# Editing a nanobody against an ADF-H domain

The surface this nanobody covers on its target, an ADF-H domain-containing protein from Percomorphaceae, is mostly a helix and a neighbouring strand, with nearby loops. It mixes hydrophobic side chains with charges of both signs.

Target: MTSGVKVADEVKDIYNLMKVVKTDADEKERIRLVILKIDGDIQVEKLYRAKDLDGIDDFFKFVMSLLPENECRYYLYDCHFVNQESKKEELVFMTWCPDNAQIKARMTYSSSKSALSKVFVGIKHDMQLNDPAENNRECFAEKLEKGGKKVQSLEGVPLRG

Starting nanobody: EVQLVESGGGLVQAGGSLRLFCAASGFTFIYHIMAWLRQAPGKRREWVAYIRPFGSAKYADSVRDRFTISRDNAKNTVSLQMNSLKPEDTAIYFCAAIDFIYSSGRIREESFQHWGQGTQVTVSS

Co-folded model of the target and the binder:
Amino acid sequence: MTSGVKVADEVKDIYNLMKVVKTDADEKERIRLVILKIDGDIQVEKLYRAKDLDGIDDFFKFVMSLLPENECRYYLYDCHFVNQESKKEELVFMTWCPDNAQIKARMTYSSSKSALSKVFVGIKHDMQLNDPAENNRECFAEKLEKGGKKVQSLEGVPLRG
Amino acid sequence: EVQLVESGGGLVQAGGSLRLFCAASGFTFIYHIMAWLRQAPGKRREWVAYIRPFGSAKYADSVRDRFTISRDNAKNTVSLQMNSLKPEDTAIYFCAAIDFIYSSGRIREESFQHWGQGTQVTVSS
């Protein structure tokens, strides 16, 4: 189902930039999280660069804290984790549509998702999130694994198990 | 230190062509929208063209189809190819930059964070 909602040009620029891993002198400018909302078009609501995260002890918990109880959002998350194979830095597209959000909003975000999927070509992870009870390290790690290599730590914090 | 250094200005006859060049250093080039603005004698500075990090460009109506902005992200350079020049194109041309994360609000002259010194373009009749 497609709503016809368009994606703002800056979202396309952001994805292209995040997709190209740059490890030179710009580590502090690295985009770690983008929050997107529908307001006419799908557009950027908030963006966090590595330098914006000074003083945050656990970036994963911080990301989870930005999922509002009663509103829908999309997220582009530069997720850093370690699995059995190696250290990974992989982009995660998250659609957050909690049960407490207005029904019209949930329908709009669900039907508009395909517009972003067409922009986010080649993205490693596409996650549907609806339940706050699953917004924890263990559940998120399972989604990253997709039945493959076990995740050992997420954002520098080991998993219990 | 941030630097934007323009070159390529000069005197040219009406109908002629000129290519302006801007070399950037001291900031993360690919995170910026790059622009050319110009200021004619006795007039306010006006926007000419801008180019987004991955090549999407926009032009002022007065220069559309005559000017082409381009960028080279590997070399941190921006250029402005100016064809079919008219006497009213006479101005000081400035290279400028703004972080592409700039909000959806209007891009205004005061929004640009970095500026070059400008290069004079004079078009004779």

Every structure and binding change here is computed, not measured. Numbering runs sequentially along each chain, without an antibody scheme. Each variant edits the baseline, the best nanobody so far.

Variant 1. R52K changes a CDR2 arginine that forms a salt bridge with target D13. The result is predicted to bind more loosely than the baseline, and no reliable bound arrangement emerges. Lysine keeps the positive charge, so arginine's reach or its forked hydrogen-bonding tip may matter.

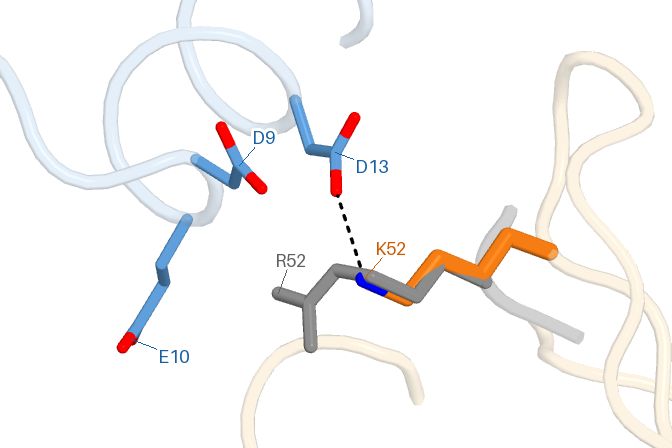
R52K near target D9, E10 and D13, with the old side chain in gray, the new one in orange and target residues in blue. Only one of the repeated predictions is pictured each time, with dashes for its possible hydrogen bonds; a bond that most other predictions lack is treated as absent in the text.

Variant 2. Y31F and R52S alter that arginine and a CDR1 tyrosine, which rests against target L17 and E29 and hydrogen-bonds to the latter's backbone. The pair reduces predicted affinity, leaving the binder's placement uncertain. Losing either the hydroxyl or the salt bridge could be responsible.

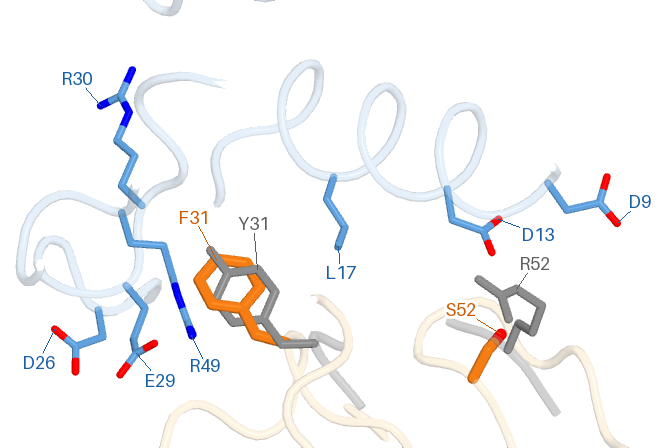
Y31F and R52S near target D13, L17 and E29.

Variant 3. A57T changes a CDR2 residue with no lasting target contact, while D99E lengthens the CDR3 aspartate that pairs with target R49. The prediction is an affinity loss, with no dependable geometry. Glutamate may fit the salt bridge poorly, though A57T could also contribute.

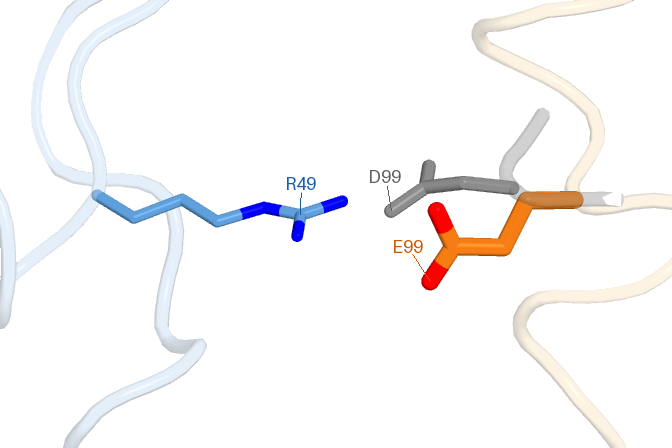
D99E beside target R49.

Variant 4. Y31F again removes the hydroxyl near target E29, now with Y102Q at a CDR3 position that has no consistent partner. Together they weaken modelled binding, and the complex is poorly defined. Suspicion falls on the hydroxyl, but neither Y31F variant isolates it.

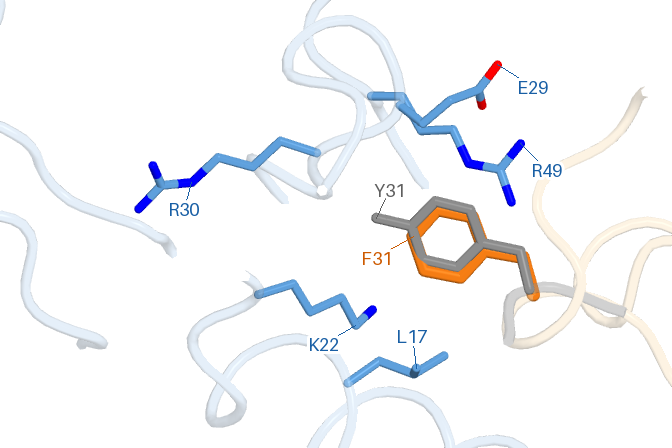
Y31F near target L17, E29 and R30.

Variant 5. S111D and Q113D add negative charges at two CDR3 positions without stable target contacts. This binder is predicted to hold about as tightly as the baseline, and the edits are not kept. Neither aspartate engages the target, which probably explains the indifference.

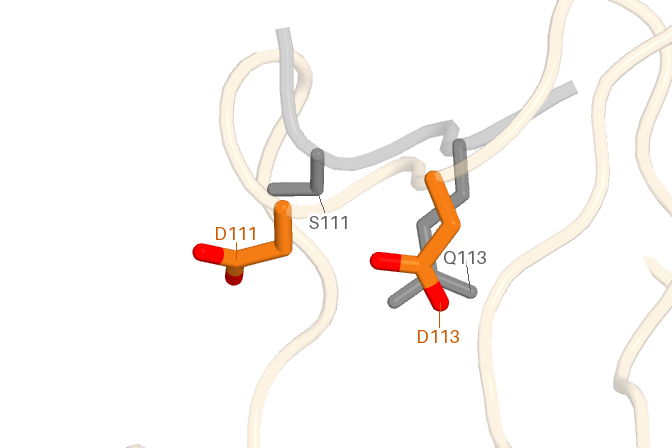
S111D and Q113D, with no target residue close enough to draw.

Variant 6. R52N removes the charge facing target D13, and I101L reshapes a CDR3 side chain lying against target L47. For the modelled complex, this is an affinity-reducing change. No trustworthy placement emerges, but the missing arginine is a plausible cause, given variant 1.

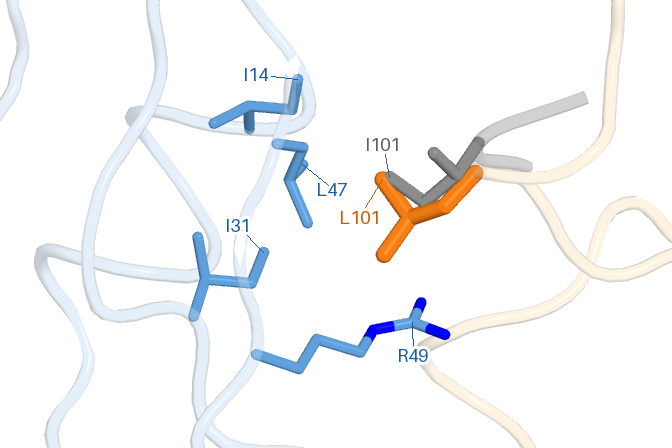
I101L laid onto the baseline's pose, near target I14, L47 and R49.

Variant 7. Y31W enlarges the ring that touches target L17 and E29. Predicted affinity falls, and the new contacts are uncertain. An aromatic ring alone seems insufficient: tryptophan may be too bulky, or unable to reproduce tyrosine's hydrogen bond.

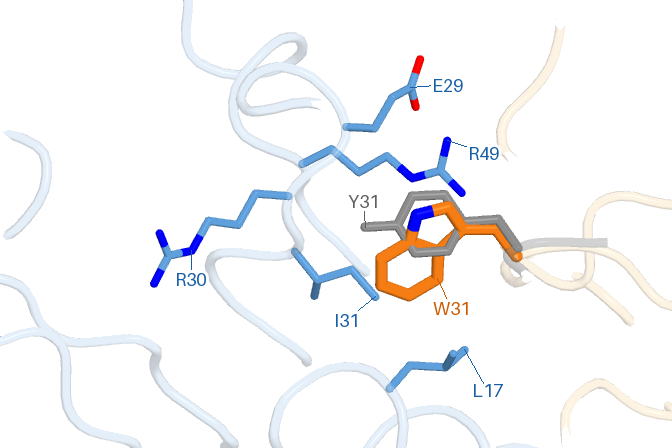
Y31W near target L17, E29 and I31.

Variant 8. Y31D and R52Q replace the ring against target L17 and E29 and the charge against target D13. Their effect is to reduce computed binding, with no settled pose. Glutamine cannot form the salt bridge, and aspartate might repel target E29, so either could hurt.

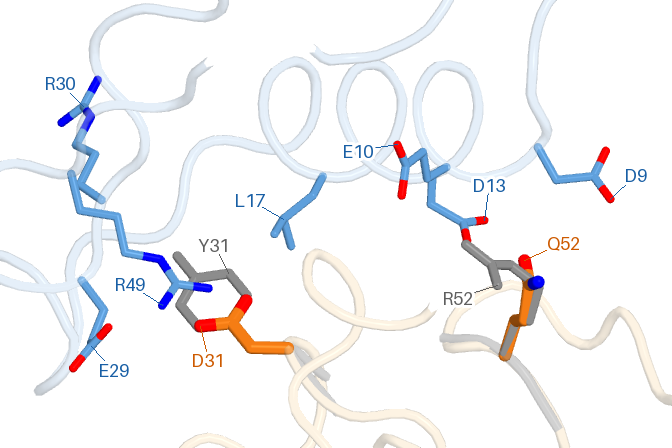
Y31D and R52Q laid onto the baseline's pose, near target D13, L17 and E29.

Variant 9. T28A trims a CDR1 residue that grazes target D26, and F100V shrinks a CDR3 residue resting on target I14 and L17. The result is predicted to bind far more tightly and becomes the baseline. Binder A28 now meets target E29, V100 sits against target E10 and D13, and binder Y31 reaches target I31. Smaller side chains may let the loops settle better, though neither edit can claim the credit alone.

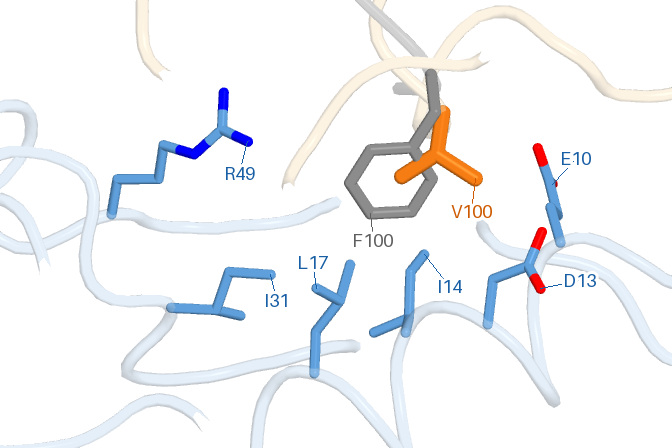
F100V near target E10, D13, I14 and L17.

Variant 10. I101Y puts an aromatic ring where isoleucine touches target L47. This enhances predicted affinity and is carried forward. Tyrosine spans target V44, K46 and L47, and that broader coverage of the strand likely helps. Binder S104 also gains contact with target E10, while binder D99 comes near the similarly charged target E29.

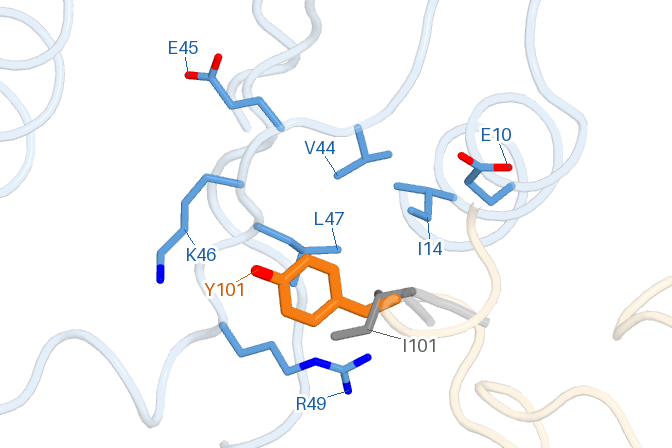
I101Y beside target V44, K46 and L47.

Variant 11. Y101L swaps the ring covering target V44, K46 and L47 for a branched side chain. The predicted affinity loss is large. Leucine touches target I14, L47 and R49 instead. Binder Y31 gains target V21, while binder R52 loses its contact with target D9. Hydrophobicity apparently cannot replace tyrosine's fit along the strand.

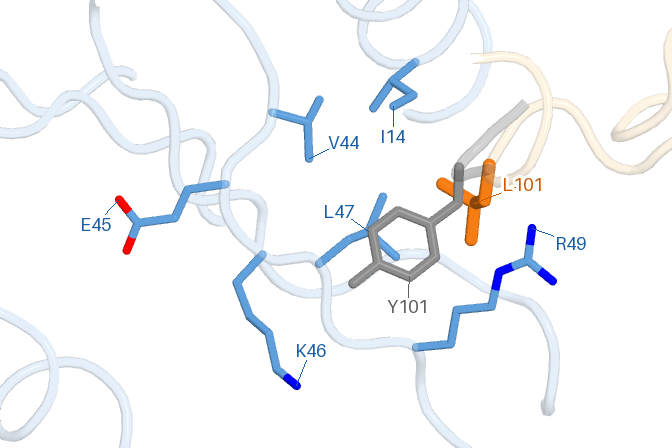
Y101L near target I14, V44, K46, L47 and R49.

Variant 12. A28R enlarges the alanine against target E29, and Y101W enlarges the ring on target V44, K46 and L47. Together they sharply reduce modelled binding. Arginine only brushes target V21 and D24, and tryptophan retains only target V44. Other contacts shift too, with binder Y31 losing target I31 and binder V100 gaining target L17. Either bulky replacement could be unseating the loops.

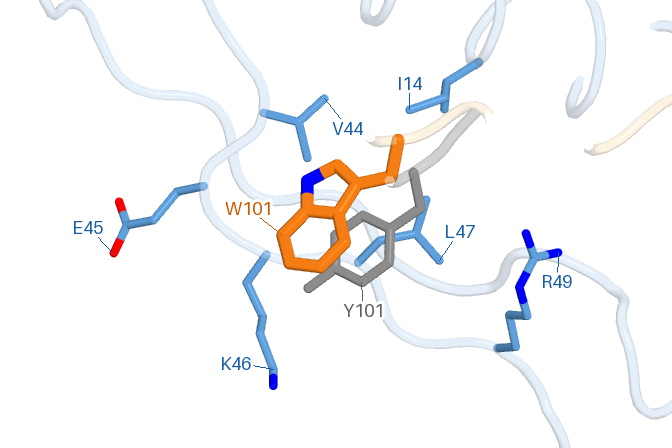
Y101W beside target V44, K46 and L47.

Variant 13. S104H replaces a small CDR3 serine touching target E10. The resulting nanobody is a tighter predicted binder and becomes the baseline. Histidine lies against target E10 and Q43 and hydrogen-bonds to both, which probably explains the gain. Binder D99 also no longer crowds target E29, perhaps easing repulsion.

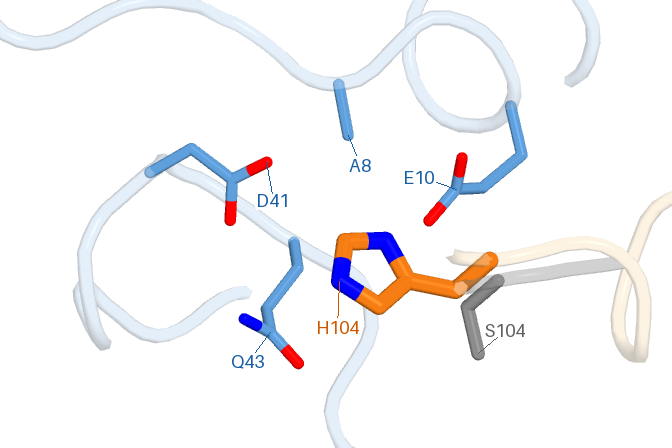
S104H near target E10 and Q43.

Variant 14. H104I makes the residue bonded to target E10 and Q43 nonpolar. In the computed complex, this strongly reduces affinity. Isoleucine touches target E10 and V44, but its side chain cannot hydrogen-bond, a likely cause. Binder A28 also loses target E29, which again lies close to binder D99.

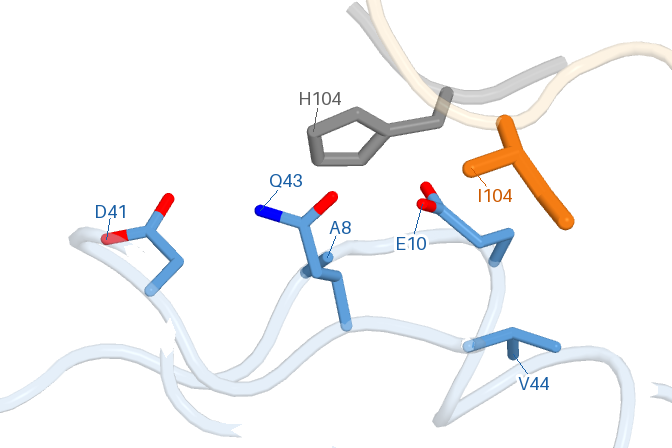
H104I near target E10, Q43 and V44.

Variant 15. D99K reverses the charge paired with target R49. Predicted affinity drops steeply. Lysine finds a salt bridge with target E29, but sits near the positive target R49 and K51, and repulsion probably outweighs the new pairing. Binder Y101 gains a hydrogen bond to target R49 but leaves target V44, and binder A28 and P53 also lose contacts.

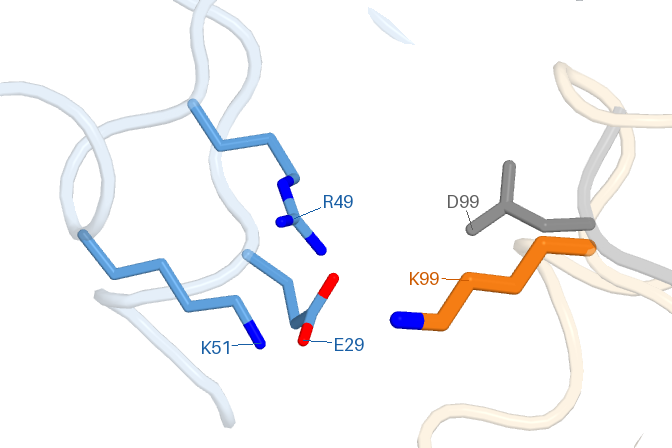
D99K near target E29, R49 and K51.

Variant 16. A28S changes the alanine on target E29, and R52Y replaces the arginine that lies against target D9 and pairs with D13. They greatly weaken predicted binding, leaving no convincing pose. The lost salt bridge is the likelier culprit, although serine's share is unknown.

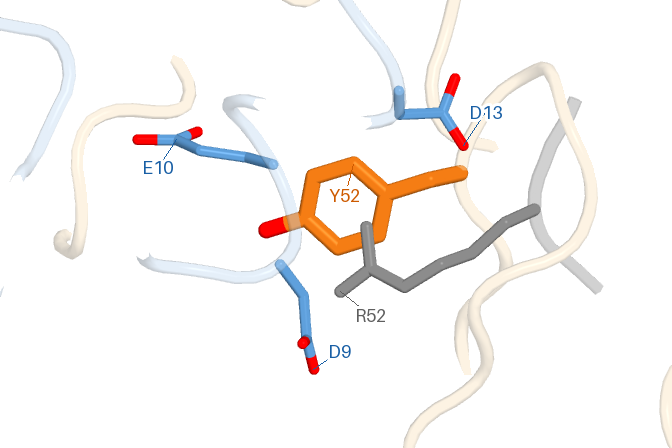
R52Y near target D9, E10 and D13.

Variant 17. Y101R and H104R replace the tyrosine on target V44, K46 and L47 and the histidine bonded to target E10 and Q43. This binder is predicted to be far looser than the baseline. Binder R101 misses target K46, while R104 still touches target E10 and Q43 but loses the hydrogen bonds. Its new salt bridge with target D41 apparently cannot compensate.

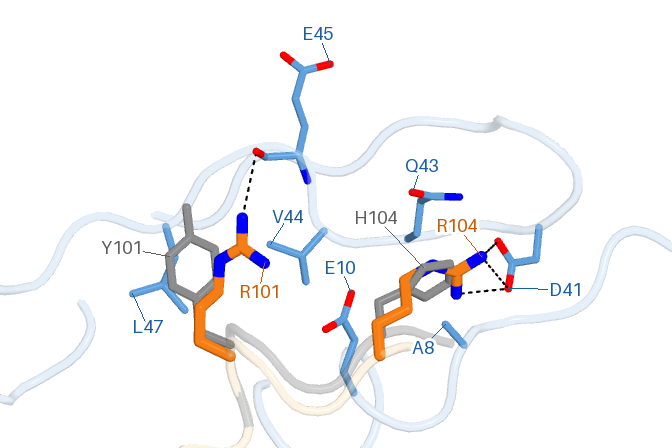
Y101R and H104R near target E10, D41, Q43, V44 and L47.

The best design is variant 13, which carries T28A, F100V, I101Y and S104H and is predicted to bind far more tightly than the start.

Final nanobody: EVQLVESGGGLVQAGGSLRLFCAASGFAFIYHIMAWLRQAPGKRREWVAYIRPFGSAKYADSVRDRFTISRDNAKNTVSLQMNSLKPEDTAIYFCAAIDVYYSHGRIREESFQHWGQGTQVTVSS

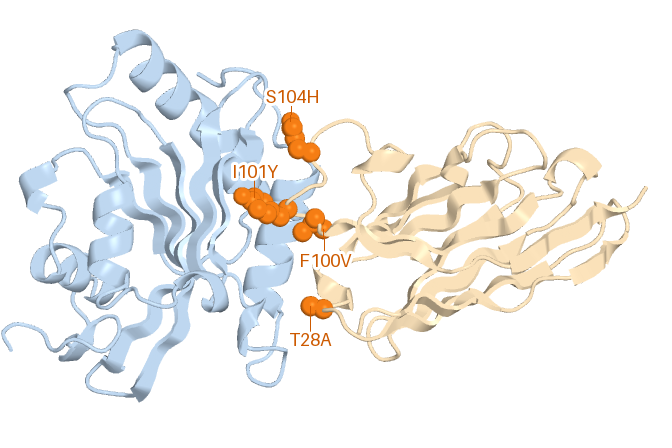
The whole final complex, with the target in pale blue, the binder in pale orange and side chains that differ from the start as orange spheres.

What does this target want? Around its helix, the predictions favor arginine at binder position 52, paired with target D13, and tyrosine at binder position 31, which joins binder I30, P53 and F54 around target L17. They also favor small side chains at binder positions 28 and 100, though that evidence comes from alanine and valine introduced together.

Along the strand, they favor binder D99 opposite target R49, binder Y101 across target V44, K46 and L47, and binder H104 hydrogen-bonding to target Q43 and the helix's E10. Acidic edits at binder positions 111 and 113 make little difference.

The predictions argue against replacing binder R52 or Y31, even with similar residues, and against a positive charge at 99, leucine at 101 or isoleucine at 104. A new salt bridge is no guarantee either: both variants that gain one give up existing contacts and are predicted to bind far more weakly.